Nanobody design against a Spirosoma DUF2442 protein

An aspartate sits on a strand of the target, a DUF2442 domain-containing protein from Spirosoma, placing a negative charge beside a patch of hydrophobic side chains. The binder is a nanobody, numbered sequentially along its chain rather than by an antibody convention. All structures and binding changes here are computed predictions, not measurements.

Target sequence: MTSLENNIVDKPATDPVDQLILERGLRIKQLFFSVEMDRMLILLTNGNVLNLRLSQYERLKNATSVQLLQYSLIGNGIAVSWDELDEDLSLKGFIKQAALTNAVRQLEVAV

Starting nanobody: DVQLVESGGGLVQAGGSLRVSCAASGRTSRDYIYGWFRQAPGKEREFVAAILWRFDSTYYADSVKGRFTISRDSAKNTVYLQMNSLKPEDTAVYYCAAGRLSDIPDFYEESEYAYWGQGTQVTVSS

Predicted complex (target, then binder):
């Protein structure tokens, strides 16, 4: 499967995540939070949403809603920072965390 | 007002390894992105790899993925490109480039980078 993608000579990347970011211009558009539900939702420029748990991020898990809202999008949404919380996270990292969470859930359900 | 100096180029046998370095000085910032580009004789300069310094997030061209690793040393303010499993087609002048992340939405595009090093020659013999 992935070896067929390596035959495309004019593309800058073969990693599906790298391709989405580098070739398709995927970016973070906005973040939403629910401290009560332990959720961070990451709205992407293609309309998709990544659903992550705040508790998976050591410097976010004990933050207040006010602190969480004080984020800055960096590089037009290729990354996000919370200067007060000293946390810097990339879109690529969010995508990989969401994919890992889904893969683990798939394995648990299949048993 | 950022100075970039590449080093570590040289002659290496096919299948070998080489590490090139890019020392950054001047008004650097944690919000910079650093890129490696290369230009073979008679060809256009092409993207090789990039690192978002603050986020330690890395990106690679298809032609080098799995063989090359970009990394950083914040103590030395230096970016590295570790090149393994080298092929004759990797022969090129390797350039380090830098710019502010906010100014480089398409960081695989050389025209987006404000600062460039002089280049270091890598030659891979067959």
């Amino acid at each position: 499967m992935t070896s067929l993608e390596n035959n495309i000579v004019d593309k800058p990347a073969t990693d599906p995540v790298d391709q989405l970011i580098l070739e398709r211009g995927l970016r973070i558009k906005q973040l939403f939070f629910s401290v009560e539900m332990d959720r961070m939702l990451i709205l992407l420029t293609n309309g998709n949403v990544l659903n992550l748990r705040l508790s998976q991020y050591e410097r976010l898990k004990n933050a207040t809603s006010v602190q969480l809202l004080q984020y800055s999008l960096i590089g037009n949404g290729i990354a996000v920072s919370w200067d007060e919380l000293d946390e810097d996270l990339s879109l690529k990292g969010f995508i990989k965390q969401a994919a890992l969470t889904n893969a683990v859930r798939q394995l648990e359900v299949a048993v | 007002d950022v100075q970039l100096v590449e080093s570590g180029g040289g002659l290496v046998q096919a299948g070998g390894s080489l590490r090139v370095s890019c020392a950054a000085s001047g008004r650097t910032s944690r919000d910079y992105i650093y890129g490696w580009f290369r230009q073979a004789p008679g060809k256009e300069r092409e993207f090789v790899a990039a690192i978002l310094w603050r986020f330690d997030s890395t990106y690679y061209a298809d032609s080098v993925k799995g063989r090359f690793t970009i990394s950083r040393d914040s103590a030395k303010n230096t970016v590295y490109l570790q090149m393994n499993s080298l092929k004759p087609e990797d022969t090129a002048v390797y350039y380090c480039a830098a710019g502010r992340l906010s100014d480089i939405p398409d960081f695989y595009e050389e025209s987006e980078y404000a600062y460039w090093g002089q280049g270091t020659q890598v030659t891979v013999s067959s």

That aspartate is the target's Asp88. In the starting model, the binder's CDR2 loop lies against it and the neighbouring strand residues, while CDR3 reaches the target's Leu22, Arg27 and Ile78. Every substitution is made in the binder, on the best design so far, which is initially the starting nanobody.

Q: Is the F55E, Y59R variant predicted to out-bind the starting design?

A: No, it falls far short. In CDR2, Phe55 packs against the target's Ile74, Ala79, Asp88 and Leu89, and Tyr59 against its Ile21, Leu22 and Lys92. The variant has no reliable pose. Both substitutions plausibly hurt, trading rings for charges that match the nearby Asp88 and Lys92, but their effects cannot be separated.

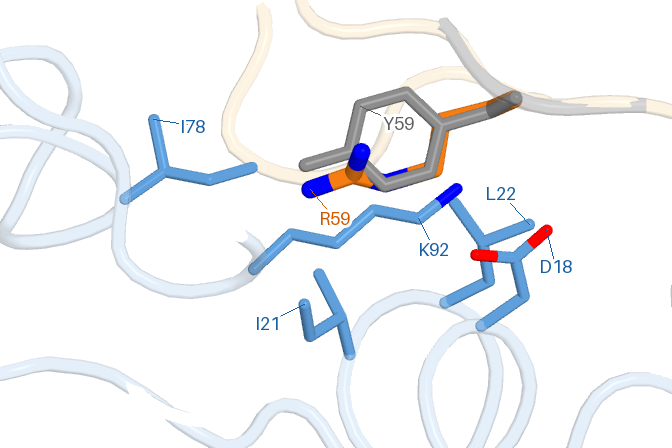
Y59R, laid onto the earlier pose, with the old side chain gray, the new one orange and target residues Ile21, Leu22 and Lys92 among those in blue. In every panel, a dashed line is a polar contact in that particular model; the text goes by what most predictions agree on, which may be fewer bonds.

Q: Does F55I do anything to predicted binding?

A: Yes, it weakens it, and the model can no longer place the binder with confidence. Isoleucine is still hydrophobic, so the target's patch around Ile74, Ala79 and Leu89 seems also to need the reach and flat shape of the phenylalanine ring.

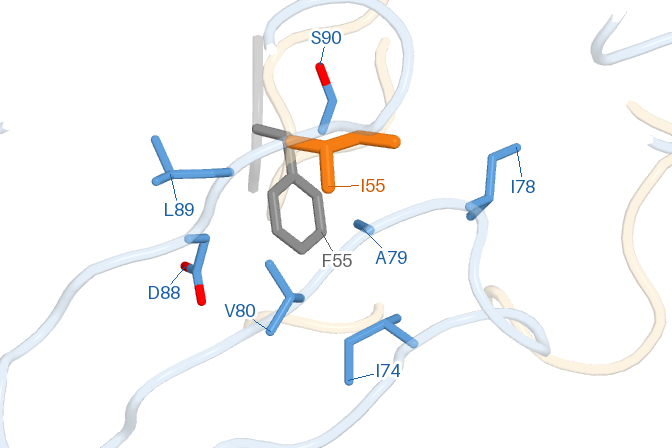
F55I with target residues Ile74, Ala79, Asp88 and Leu89.

Q: Is the R54K, F107P, E112Q variant a predicted improvement?

A: No, it is a step backward, with an uncertain pose. The binder's Arg54 had formed salt bridges with the target's Asp83 and Asp88 and a hydrogen bond to Ser81. Phe107 in CDR3 had covered the target's Leu22 and Ile78, while Glu112 had no lasting contact. Either of the first two substitutions could explain the loss.

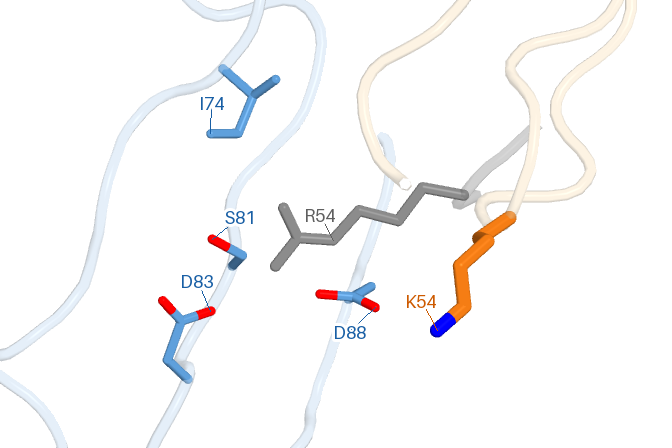
R54K, laid onto the earlier pose, with target residues Ser81, Asp83 and Asp88.

Q: What is the predicted effect of S57I with S102T on complex formation?

A: It is strongly disfavoured. Ser57 in CDR2 only grazes the target's Ser90 and Lys92, and Ser102 in CDR3 only brushes its Gly75. No dependable pose emerges for the branched replacements, and such light contacts do not explain so large a loss.

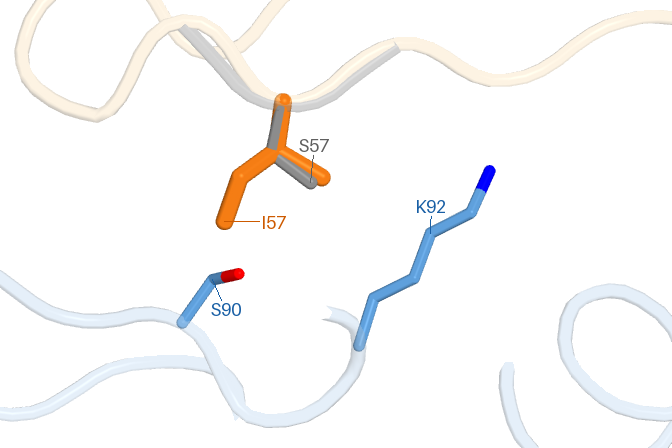
S57I, laid onto the earlier pose, with target residues Ser90 and Lys92.

Q: Is predicted binding diminished in the S102R variant?

A: Yes, greatly. A small serine at the edge of the target's Gly75 loop becomes a long, charged arginine, and the binder loses its defined placement. Arginine may be hard to accommodate in this particular design, though the contacts give no clear cause.

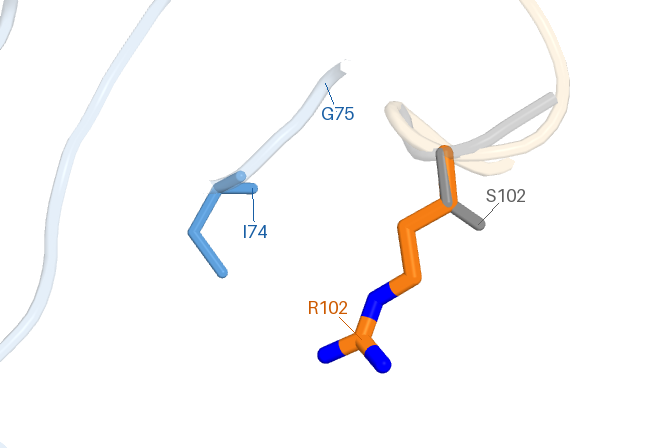
S102R, laid onto the earlier pose, with target residues Ile74 and Gly75.

Q: Can the D106E, F107P, E112R variant out-bind the best design so far in the model?

A: No, it falls well short and finds no convincing pose. Of these CDR3 residues, only Phe107 had steady contacts, with the target's Leu22 and Ile78. Proline removes that ring and constrains the loop backbone, making it the likeliest cause, though it is not tested alone.

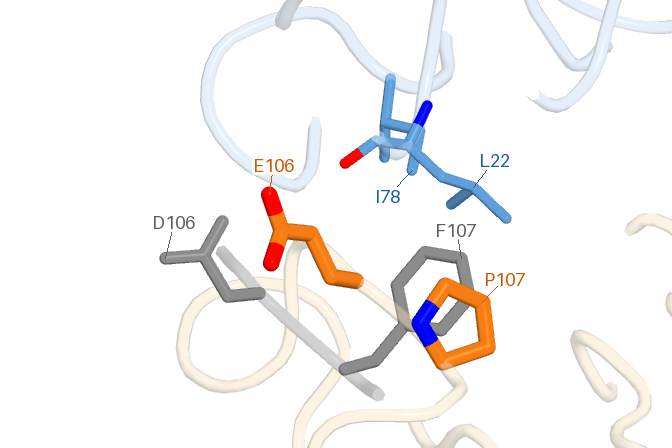
F107P and D106E with target residues Leu22 and Ile78.

Q: Do R54I, S57F and S102R together change predicted binding?

A: Yes, they weaken it sharply, leaving the pose unresolved. Isoleucine cannot replace Arg54's salt bridges to the target's Asp83 and Asp88, and phenylalanine adds bulk beside its polar Ser90 and Lys92. S102R already scores a loss alone on this design, so the other two cannot be judged individually.

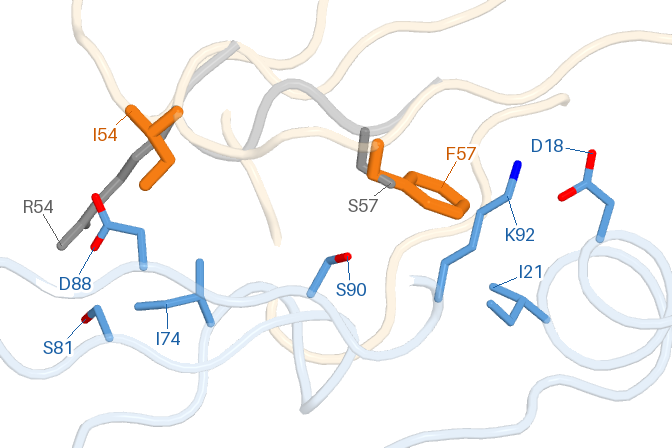
R54I and S57F, laid onto the earlier pose, with target residues Ser81, Asp88, Ser90 and Lys92.

Q: Is the F55Y variant expected to be an improvement for binding?

A: No, it is a long step backward, again without a trustworthy pose. Tyrosine keeps the ring and adds only a hydroxyl. This suggests that the space among the target's Ile74, Ala79, Asp88 and Leu89 offers little room, or no suitable partner, for a polar tip.

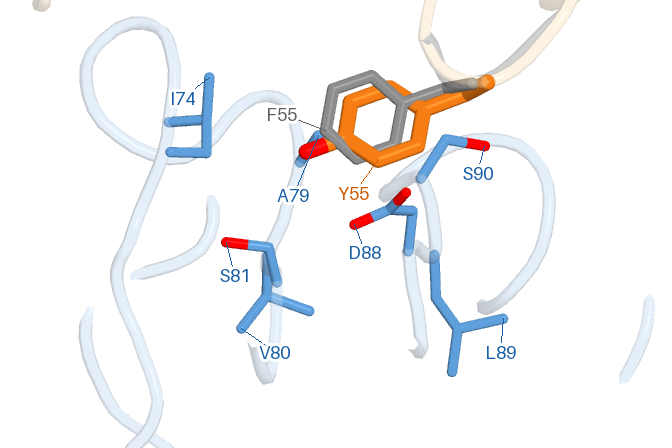
F55Y with target residues Ile74, Ala79, Asp88 and Leu89.

Q: How is Y108I predicted to affect complex formation?

A: It favours it, and this becomes the best design so far. Tyr108 in CDR3 both packed against the target's helical Leu22 and hydrogen-bonded to its backbone. Ile108 keeps only the packing, so a compact hydrophobic side chain may fit well enough to make that bond dispensable. The gain comes even though the binder's Asp62 now lies near the target's like-charged Glu23.

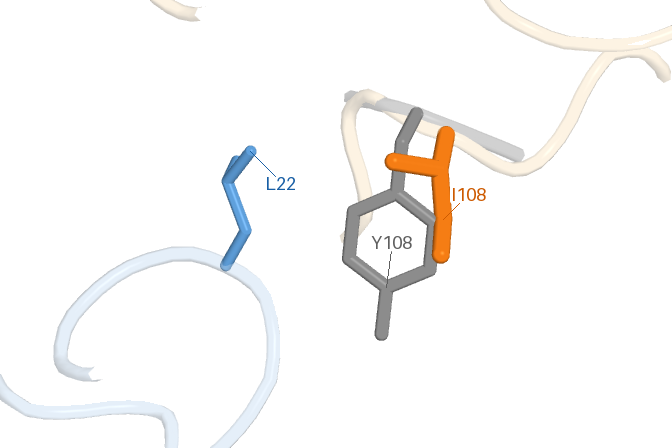
Y108I with target residue Leu22.

Q: Is modelled binding diminished when R54K is added to the Ile108 design?

A: Yes, severely, and no firm pose remains. Lysine keeps the positive charge but lacks arginine's broad guanidinium group. In this design, where Arg54 spans the target's Ser81, Asp83 and Asp88, a single amino group probably cannot hold the network together.

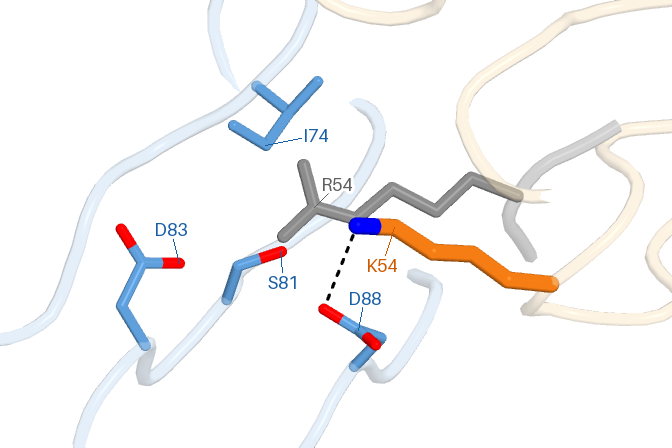
R54K with target residues Ser81, Asp83 and Asp88.

Q: Is the R54D, I108Y variant predicted to out-bind the best design so far?

A: No, it trails by a wide margin and cannot be placed reliably. Asp54 would bring a negative charge toward the target's Asp83 and Asp88, probably turning attraction into repulsion. Restoring Tyr108 also undoes the earlier gain beside the target's Leu22.

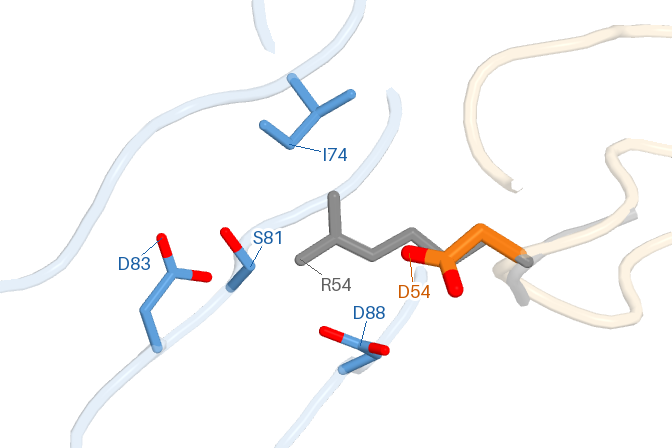
R54D, laid onto the earlier pose, with target residues Ser81, Asp83 and Asp88.

Q: Do S57D and S102R together do anything to predicted binding?

A: Yes, they strengthen it, and both are carried forward with Ile108. Where Ser57 made only glancing contact, Asp57 hydrogen-bonds to the target's Ser90 and packs against Lys92, whose positive charge should suit it. Position 102 goes from no steady contact to brushing the target's Gly75.

The rest of the interface shifts too. The binder's Phe55 gains contact with Ser90 and its Lys65 with Thr14, while its Leu52 leaves Ile78 and its Arg54 gives up Ser81 and Asp83 but retains Asp88. Asp57 is the more plausible contributor, since S102R alone hurt the starting design, but neither is isolated here.

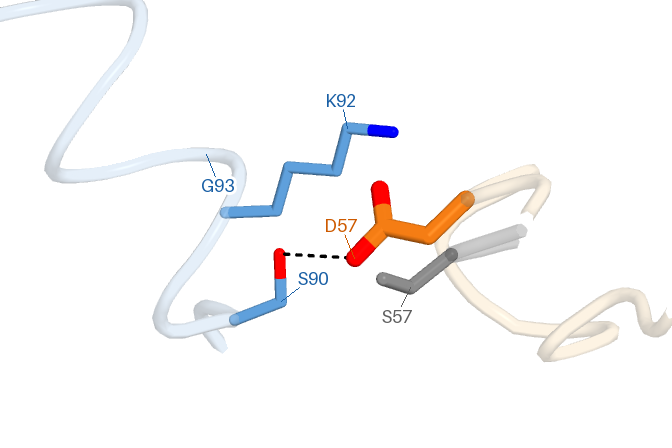
S57D with target residues Ser90, Lys92 and Gly93.

Q: Is the I108L variant a predicted improvement over the best design so far?

A: No, it is a setback. Ile108 rests against the target's Leu22, whereas Leu108 makes no consistent contact, and the binder's framework Lys65 loses its salt bridge to the target's Asp18. The two side chains are the same size, so branching seems to matter in this setting.

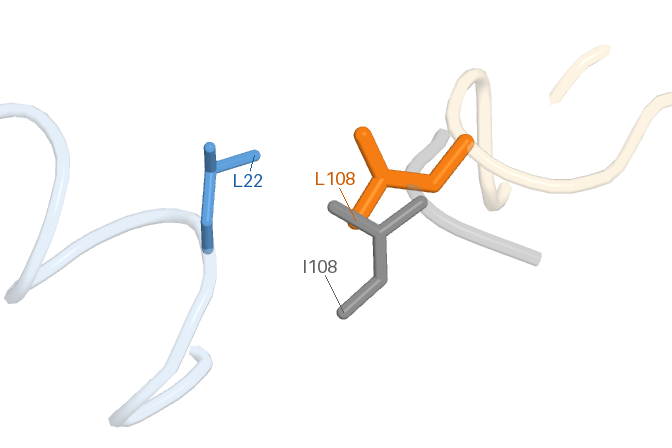
I108L with target residue Leu22.

Q: What do S29L, R54K and D106E together do to predicted complex formation?

A: They favour it, and all three are kept. Glu106, longer than the aspartate that had no steady partner, forms a salt bridge with the target's Arg27. Lys54 preserves the packing and salt bridge at the target's Asp88. Lysine may suffice now because Arg54 had already let go of Ser81 and Asp83. Position 29 in CDR1 has no stable contact before or after.

Elsewhere, the binder's Arg102 gains packing on Ile74, while its Lys65 loses Asp18 and its Leu101 loses Ile78. The new salt bridge is an attractive explanation, but the credit belongs to the group.

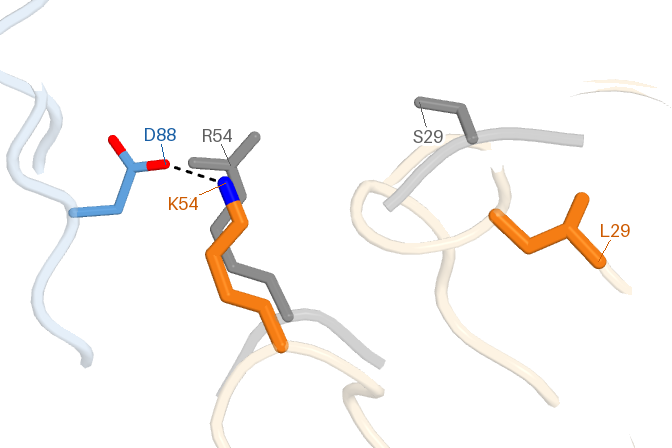
R54K and S29L with target residue Asp88.

Q: Is predicted binding diminished by I108L in this updated design?

A: No, it is about the same, so Ile108 stays. This time leucine maintains the packing on the target's Leu22, although the binder's Glu106 loses its salt bridge to Arg27. Leucine's fit apparently depends on the surrounding design, and that salt bridge may not be essential.

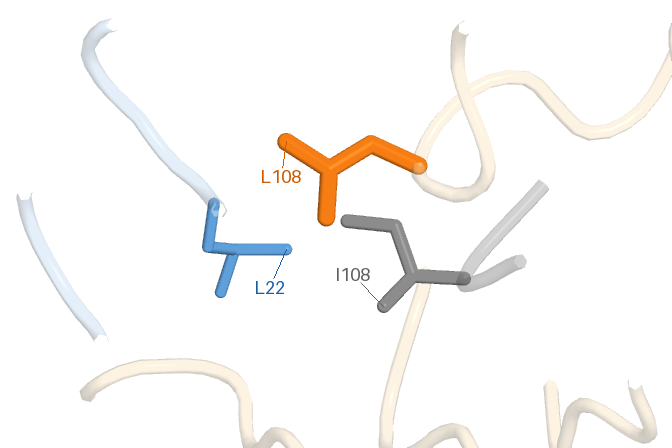
I108L with target residue Leu22.

Q: Can the F55G variant out-bind the best design so far, according to the model?

A: No, it falls far behind, with no settled pose. Phe55 had been packing against the target's Ala79, Asp88, Leu89 and Ser90. Glycine removes the entire side chain, presumably leaving that surface uncovered and CDR2 more flexible.

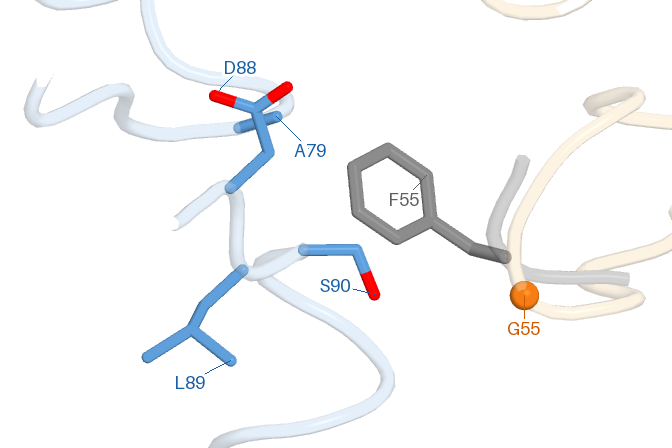
F55G, laid onto the earlier pose, with target residues Ala79, Asp88, Leu89 and Ser90.

The best design overall carries S29L, R54K, S57D, S102R, D106E and Y108I. It is predicted to bind far better than the start, though its modelled interface is only moderately confident.

Final nanobody: DVQLVESGGGLVQAGGSLRVSCAASGRTLRDYIYGWFRQAPGKEREFVAAILWKFDDTYYADSVKGRFTISRDSAKNTVYLQMNSLKPEDTAVYYCAAGRLRDIPEFIEESEYAYWGQGTQVTVSS

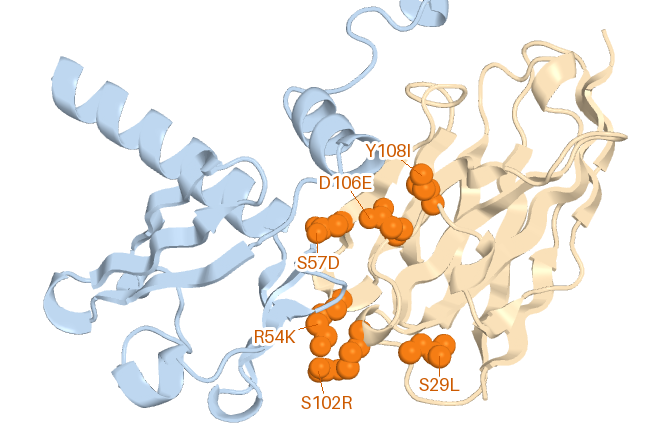
The final complex, with the target pale blue, the binder pale orange and side chains that differ from the start as orange spheres.

The predictions favour a binder anchored by Phe55 against the target's Ala79, Asp88, Leu89 and Ser90. Beside it, they favour a positive residue at 54 facing Asp88, with lysine accepted only in a design where the wider arginine network has already gone. A small acidic residue at 57 appears to suit the target's Ser90 and Lys92, next to the packing supplied by the binder's Tyr59.

In CDR3, the favoured arrangement is hydrophobic: Phe107 over the target's Leu22 and Ile78, and isoleucine at 108 against Leu22. Glu106 near the target's Arg27 and Arg102 near its Ile74 also fit, but each helps only as part of a group, if at all.

The predictions argue against replacing Phe55, even with tyrosine. With less certainty, because these come in combinations, they also disfavour losing the positive charge at 54, large hydrophobic residues at 57, arginine at 59 and proline at 107. Substitutions at 54, 102 and 108 fare differently in different designs, so each is best judged alongside the rest of the interface.